The surface covered by this nanobody was almost entirely helical, a stretch where acidic and amide side chains lay among methionines and isoleucines. It belonged to a bacterial DUF4168 domain-containing protein.

Target sequence: MNILKRVKALILSLIICSTAVMAQNMPMQQIAPADSVSDSELEQFVIIAQELQGIRMELDSMVVAKLEEEGMSTARFQEIMQSKQNPEGEEIELTTKEEETVANMQSFLQQASMSAQKQQMQSIQDSEMSAQRFQSIAQAMQSNKDLAMRMQTMAMEMESK

Starting nanobody: QVQLQESGGGLVQAGGSLRLSCAKSGRTYGYYTMGWFRQAPGKEREFVAAIRRGGKSANYADSVKGRFTILRDKGMNTAYLQMNSLEPEDTAVYYCAAAYGFGFSELTVRFWGQGTQVTVSS

In silico complex, binder last:
Amino acid sequence: MNILKRVKALILSLIICSTAVMAQNMPMQQIAPADSVSDSELEQFVIIAQELQGIRMELDSMVVAKLEEEGMSTARFQEIMQSKQNPEGEEIELTTKEEETVANMQSFLQQASMSAQKQQMQSIQDSEMSAQRFQSIAQAMQSNKDLAMRMQTMAMEMESK
Amino acid sequence: QVQLQESGGGLVQAGGSLRLSCAKSGRTYGYYTMGWFRQAPGKEREFVAAIRRGGKSANYADSVKGRFTILRDKGMNTAYLQMNSLEPEDTAVYYCAAAYGFGFSELTVRFWGQGTQVTVSS
């Protein structure tokens, strides 16, 4: 079973997965031309993107807190999960308590990641921007440095001092 | 040095109304859910209301649904709690709070206001 893949996919893919989740049952995505993105539209994009990041930050906090409750360090948990992900790597002996902790973490992560995905979908649904438009702007950010700089500037301006 | 400044508390007769304000200052480097908790004497602090962006993103404790309305400025910095049909049981210190994401709990709040007293007399 690919528990470590799910943990890595959860952390790495919250940004990517939010675009993939939005793309389910959607037309082929297009990259928005940078000059087609108005300041008003960019403002909406920034708010959504920051909310999606906040959902990820909350999830990461919950994972750390759950590991502390179980009495396992994040480093040890990562070591165990990486060992299970790589069957060709060094096998790690787990204590009975560690095996119980891993099982508890599996159940917790499954529920927490489903909740985070639901929140990410709701964040987009609560906005006035379509999921297709959000994705097209997100893709443009990956390849257009000027648009990314506009986004960063907009985010700073939206935080009035 | 994020600060949350509450205002609008005070004394009001049962059935009356008050409007609390909360203004954020300082850089947060992100978007926060804003809202209120309250703590009555001898009780645990409890959730009252939270709002992410406005409109449909608001949610309320069952005890205040239909009587309280949370509103948020279009910017990132100010939230309001309109409290109508106040009851003596609403008497508490009201704390503005800000948290990332959809979680709005004692554990997820990153910034707390100093609190403002609301007293509802019979």

All structures and binding outcomes here came from computation, with nothing measured at the bench. Nanobody residues are numbered sequentially along the chain rather than by an antibody scheme. A script chose the changes, always to the nanobody, and each design was compared with the best so far, the incumbent.

The first design carried Arg52Tyr in CDR2, and computed binding went down. Neither it nor the starting nanobody could be placed reliably on the target, so no contacts could explain the drop.

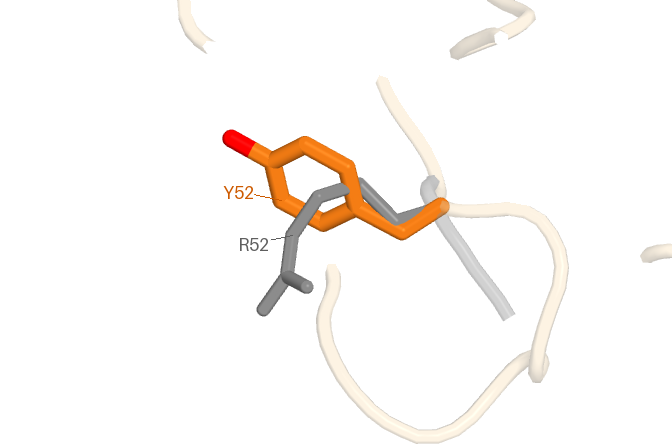
Arg52Tyr, with the old binder laid onto the new pose and no target residue near enough to draw; close-ups show old side chains in gray, new ones in orange and target residues in blue. In every panel, a dashed line is a polar contact in that particular model; only those that persist from model to model count as bonds in the text.

With Tyr100Asn + Leu107Ile + Thr108Val, all in CDR3, the modelled interaction got much stronger. A credible complex appeared, with Asn100 against the target's Gln50, Ile107 against its Met57 and Glu58, and Val108 over its Gly54 and Glu58. Branched aliphatic side chains plausibly suited that face of the helix, though this design could not divide the credit. It became the incumbent.

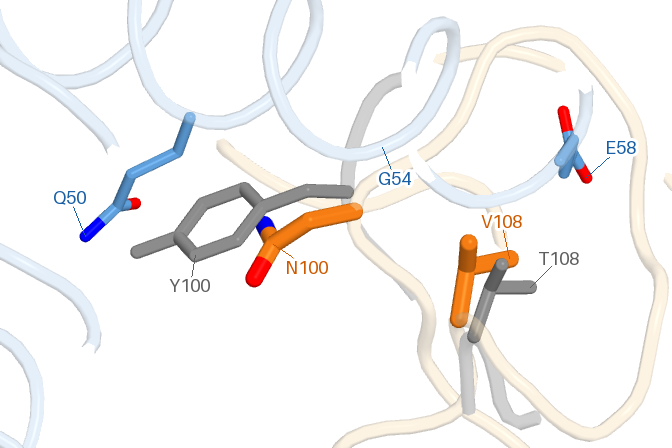
Tyr100Asn and Thr108Val near target Gln50, Gly54 and Glu58, with the old binder laid onto the new pose.

Asn100Arg + Ile107Val + Phe111Asp was predicted to destabilize the complex severely, and the binding mode became uncertain. The changes put a long cation where Asn100 had met target Gln50, shortened the side chain touching Met57, and introduced an acid where Phe111 had grazed the target's Glu159. Any of them could have been responsible.

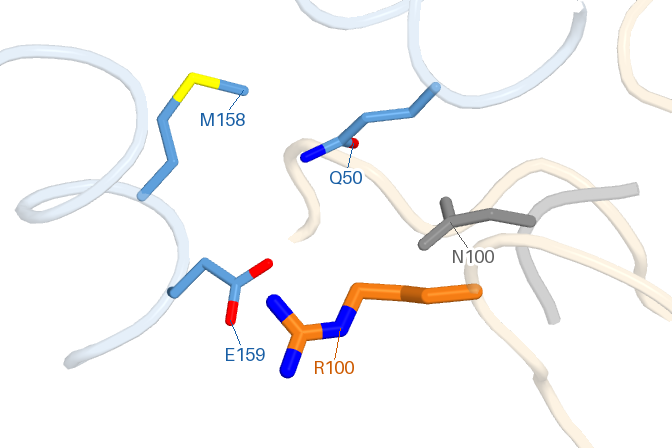
Asn100Arg with target Gln50, Met158 and Glu159.

Phe102Asn, in CDR3, sent computed binding sharply down. The ring had rested against the target's Ile55, Gln119 and Gln122, and with asparagine there the nanobody found no dependable position. A polar amide was probably costly to bury beside an isoleucine.

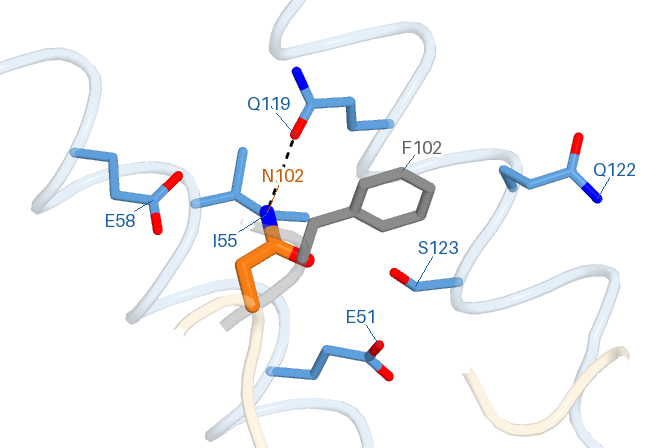
Phe102Asn among target Glu51, Ile55, Glu58, Gln119 and Gln122.

The modelled interaction got far weaker with Arg52His + Lys56Tyr + Asn100Ser, leaving no trustworthy complex. In CDR2, Arg52 had formed salt bridges with the target's Glu51 and Asp126, and Lys56 had also paired with Asp126. Removing positive charge opposite these acids was a plausible cause, but the shorter serine facing Gln50 could not be excluded.

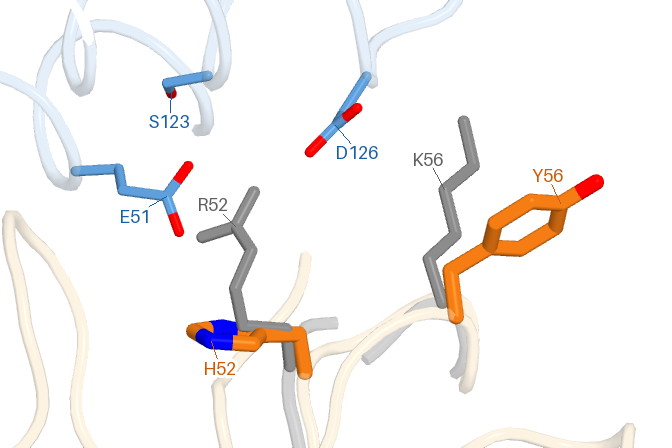
Arg52His and Lys56Tyr near target Glu51, Ser123 and Asp126, with the variant laid onto the incumbent's pose.

For Asn100Lys + Phe102Tyr + Gly103Ala, computed binding fell steeply and the docking was no longer convincing. Lysine brought length and charge toward target Gln50, and tyrosine added a hydroxyl to the ring beside Ile55. Gly103 had hydrogen-bonded to target Glu58 through its backbone, a geometry that alanine might have strained. These effects could not be separated.

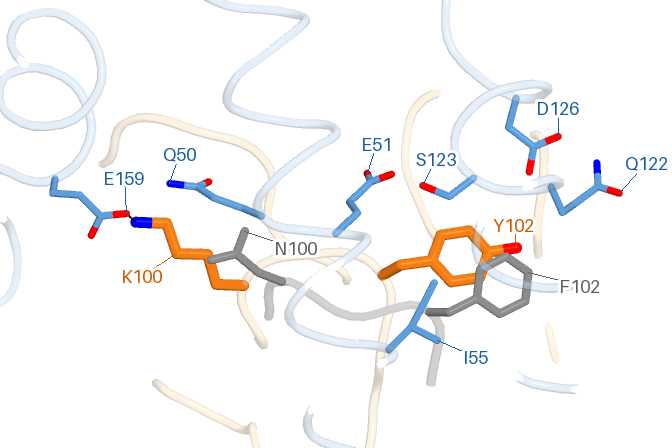
Phe102Tyr and Asn100Lys with target Gln50, Glu51, Ile55 and Gln122.

Thr33Ser, in CDR1, left computed binding essentially unchanged. Threonine had only brushed the target's Glu51, and serine made no consistent contact. Elsewhere, Lys56 settled against target Asp126 and the Phe104 backbone bonded to Glu58, while Arg53 lost its hydrogen bond to the Ser123 backbone, Ser105 its bond to Glu58, and Phe102 its contact with Gln122. The shifts apparently balanced, and the incumbent stayed.

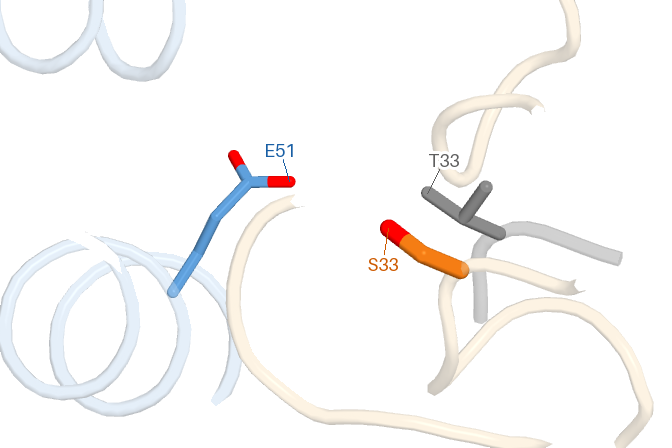
Thr33Ser beside target Glu51.

Tyr31His + Gly101Ser + Phe102Tyr made the modelled interaction weaker. In CDR1, Tyr31 had hydrogen-bonded to the target's Glu43 and lain against Glu43, Ile47 and Met158, whereas histidine kept only Ile47. Ser101 gained a hydrogen bond to target Glu58, Tyr102 retained the phenylalanine's partners, and Ile107 slipped off Glu58. The shrunken footprint at position 31 was the most visible loss, though that change was not tested alone.

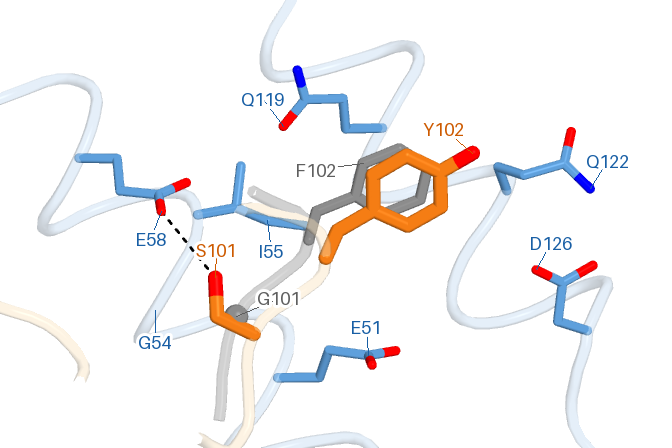
Phe102Tyr and Gly101Ser near target Glu51, Gly54, Ile55, Glu58 and Gln119.

Gly101Glu was predicted to destabilize the complex greatly, and no reliable arrangement survived. The glycine had sat close to the target's Glu51 and Gly54, touching them only lightly. Serine had fitted there within a modelled complex, so the likely trouble was a longer, negative side chain pushed toward an acidic helix.

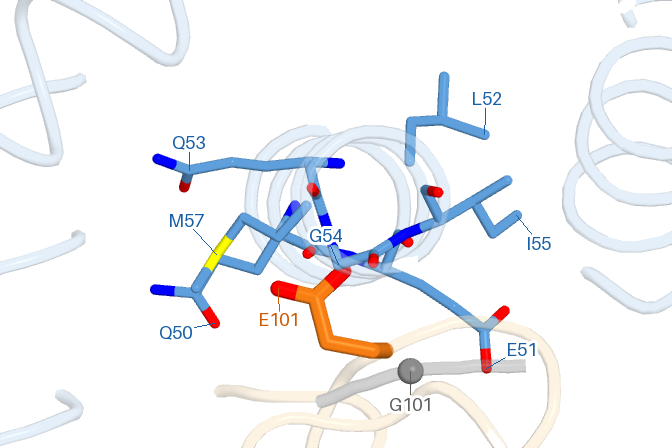
Gly101Glu near target Glu51, Gly54 and Ile55, with the variant laid onto the incumbent's pose.

Phe102Leu sent computed binding up. Leucine kept the contacts with target Ile55 and Gln119, gave up Gln122, and added a backbone hydrogen bond to Glu58, as did Phe104. Arg52 traded its salt bridge with target Asp126 for a hydrogen bond to Gln119, while Arg53 lost its bond to the Ser123 backbone and Ser105 lost one to Glu58. A smaller, still hydrophobic side chain may have let the loop seat better around Glu58. This design became the incumbent.

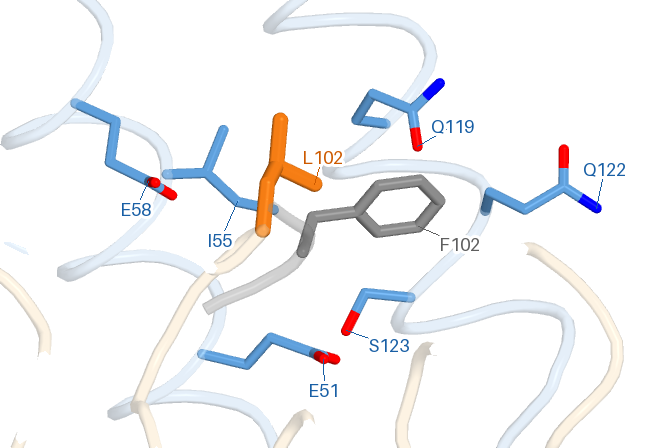
Phe102Leu with target Ile55, Glu58, Gln119 and Gln122.

With Tyr31Phe + Arg53His + Gly101Ile, the modelled interaction got much weaker and the nanobody's placement became doubtful. Phenylalanine lacked the hydroxyl for bonding to target Glu43, and histidine could hardly replace the salt bridge from Arg53 to Glu51. Isoleucine added bulk where glycine had skimmed the target's Glu51, Gly54, Ile55 and Glu58. Each was a plausible liability.

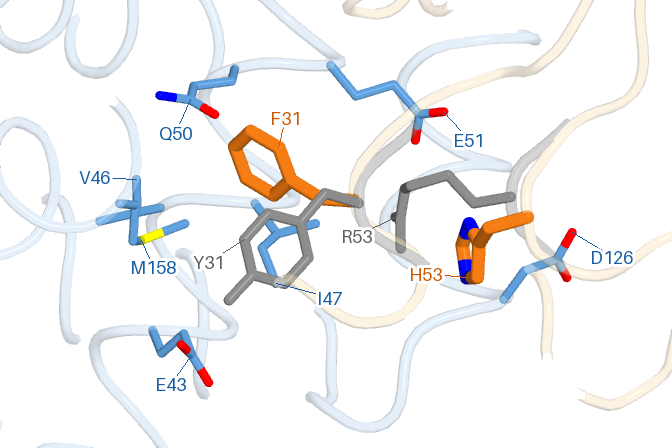
Tyr31Phe and Arg53His near target Glu43, Ile47, Glu51 and Met158, with the variant laid onto the incumbent's pose.

Arg53Lys, in CDR2, brought computed binding down heavily. Arginine had leaned on the target's Ile47 and Glu51 while forming a salt bridge with the latter, and lysine gave no well-defined complex. Since the charge was preserved, the reach and flat shape of the guanidinium group probably mattered.

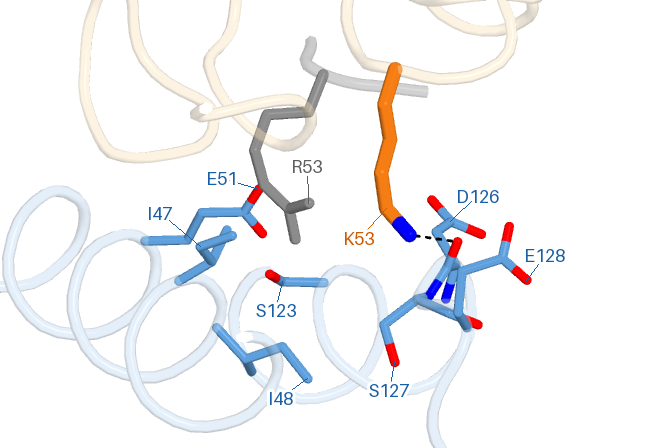
Arg53Lys with target Ile47, Ile48, Glu51 and Asp126.

A large destabilization was predicted for Asn100Glu, which also left the binding mode unresolved. Asparagine had simply rested against the target's Gln50, so the contacts offered little explanation. Extra length or negative charge near a glutamate-rich surface might have been at fault.

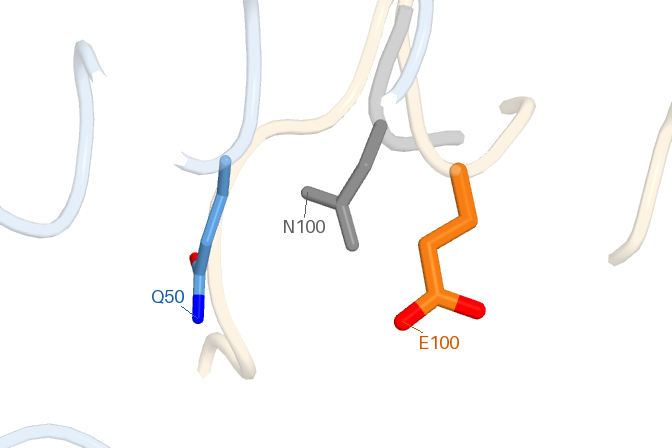
Asn100Glu beside target Gln50.

Val108Trp made the modelled interaction far weaker. Valine had fitted over the target's Gly54 and against Glu58, and with tryptophan no believable complex formed. A glycine in a helix leaves a shallow hollow, probably too small here for an indole ring.

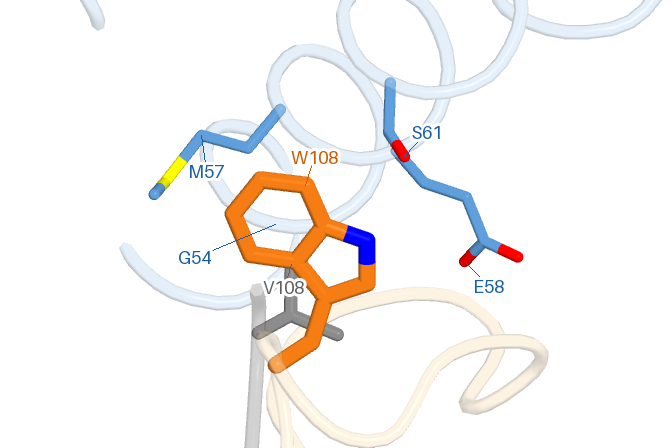
Val108Trp with target Gly54, Met57, Glu58 and Ser61.

Computed binding went down with Arg52Tyr + Leu102Gly + Phe104Arg, although the complex remained defined. Tyr52 gave up the salt bridge to target Glu51, instead bonding to the Gln119 backbone and lying along Gln122, Ser123 and Asp126. The backbone of nanobody residues 54 to 56 also bonded to Asp126. Gly102 and Arg104 kept their backbone bonds to target Glu58, but Gly102 lost Ile55 and Gln119, Arg104 turned from Met62 toward Gln119, and Asn100 left Gln50. The new polar contacts apparently did not repay the lost packing and salt bridge.

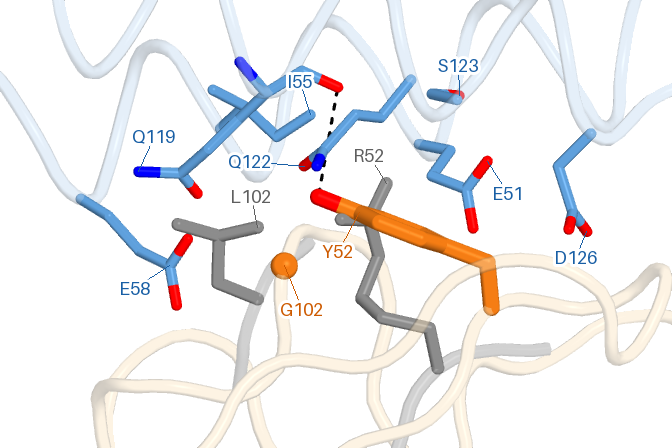
Arg52Tyr and Leu102Gly near target Glu51, Ile55, Glu58, Gln119 and Asp126.

Val108Thr was predicted to destabilize the complex drastically, with no reliable placement remaining. Threonine is nearly the same shape as valine but substitutes a hydroxyl for a methyl, so the spot over target Gly54 and Glu58 seemed to need a nonpolar group. This reversal isolated one of the earlier CDR3 changes and suggested that Val108 had been important to that gain.

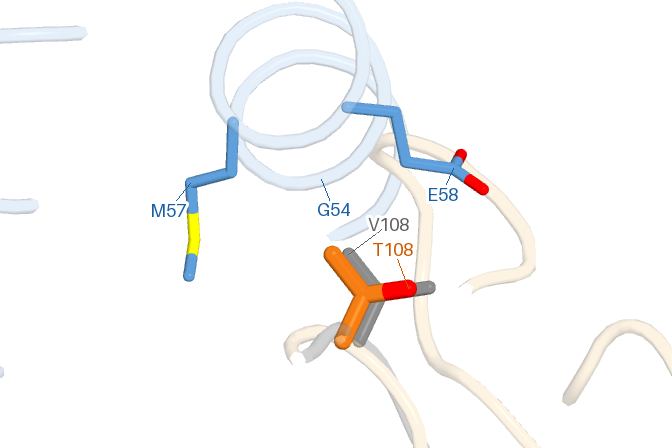
Val108Thr near target Gly54, Met57 and Glu58, with the variant laid onto the incumbent's pose.

Under Phe104Tyr, in CDR3, the modelled interaction held about level. The backbone bond to target Glu58 persisted, but the ring no longer lay against Glu58 and Met62, and the nanobody's Arg27 came near the like-charged target Lys161. That ring packing was apparently dispensable, but nothing was gained and the incumbent stayed.

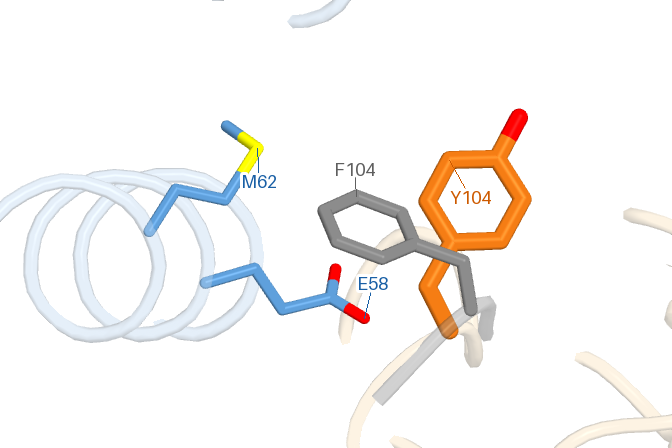
Phe104Tyr with target Glu58 and Met62.

Asn100Ala + Phe104Gly + Val108Pro drove computed binding far down, and the complex could not be modelled with assurance. The changes trimmed the side chain facing target Gln50, removed the ring beside Met62, and put a backbone-constraining proline over Gly54. Given the earlier sensitivity of position 108, proline was a suspect, but it was not isolated.

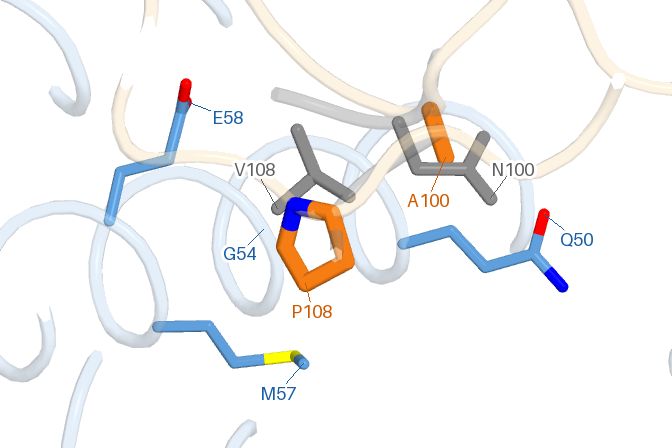
Asn100Ala and Val108Pro near target Gln50, Gly54, Met57 and Glu58, with the variant laid onto the incumbent's pose.

The best design overall carried Tyr100Asn + Phe102Leu + Leu107Ile + Thr108Val. Its predicted binding was far stronger than at the start, although the modelled interface was only moderately certain and left the nanobody's Arg110 near the like-charged target Arg6.

Final nanobody: QVQLQESGGGLVQAGGSLRLSCAKSGRTYGYYTMGWFRQAPGKEREFVAAIRRGGKSANYADSVKGRFTILRDKGMNTAYLQMNSLEPEDTAVYYCAAANGLGFSEIVVRFWGQGTQVTVSS

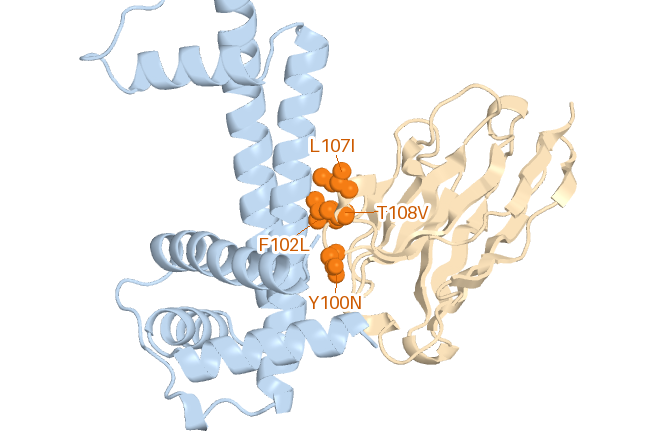
The whole final complex, with the target in pale blue, the nanobody in pale orange and side chains differing from the start as orange spheres.

The predictions favored a binder that gripped the target helix from Glu43 to Met62, with the CDR3 backbone from Leu102 to Ser105 hydrogen-bonding to target Glu58. Around that anchor they favored compact hydrophobic side chains: leucine at 102 against target Ile55, valine at 108 over Gly54 and, less certainly, isoleucine at 107 against Met57. The target's Glu51 was best met by arginines at 52 and 53, and lysine was no substitute at 53. Tyr31 spanning target Glu43, Ile47 and Met158, Asn100 facing Gln50, and glycines at 101 and 103 looked worth keeping, though much of that evidence came from combined changes. Positions 33 and 104 tolerated conservative swaps. What the predictions disfavored most clearly was glutamate at 100 or 101, asparagine at 102, and either a hydroxyl or a bulky ring at 108.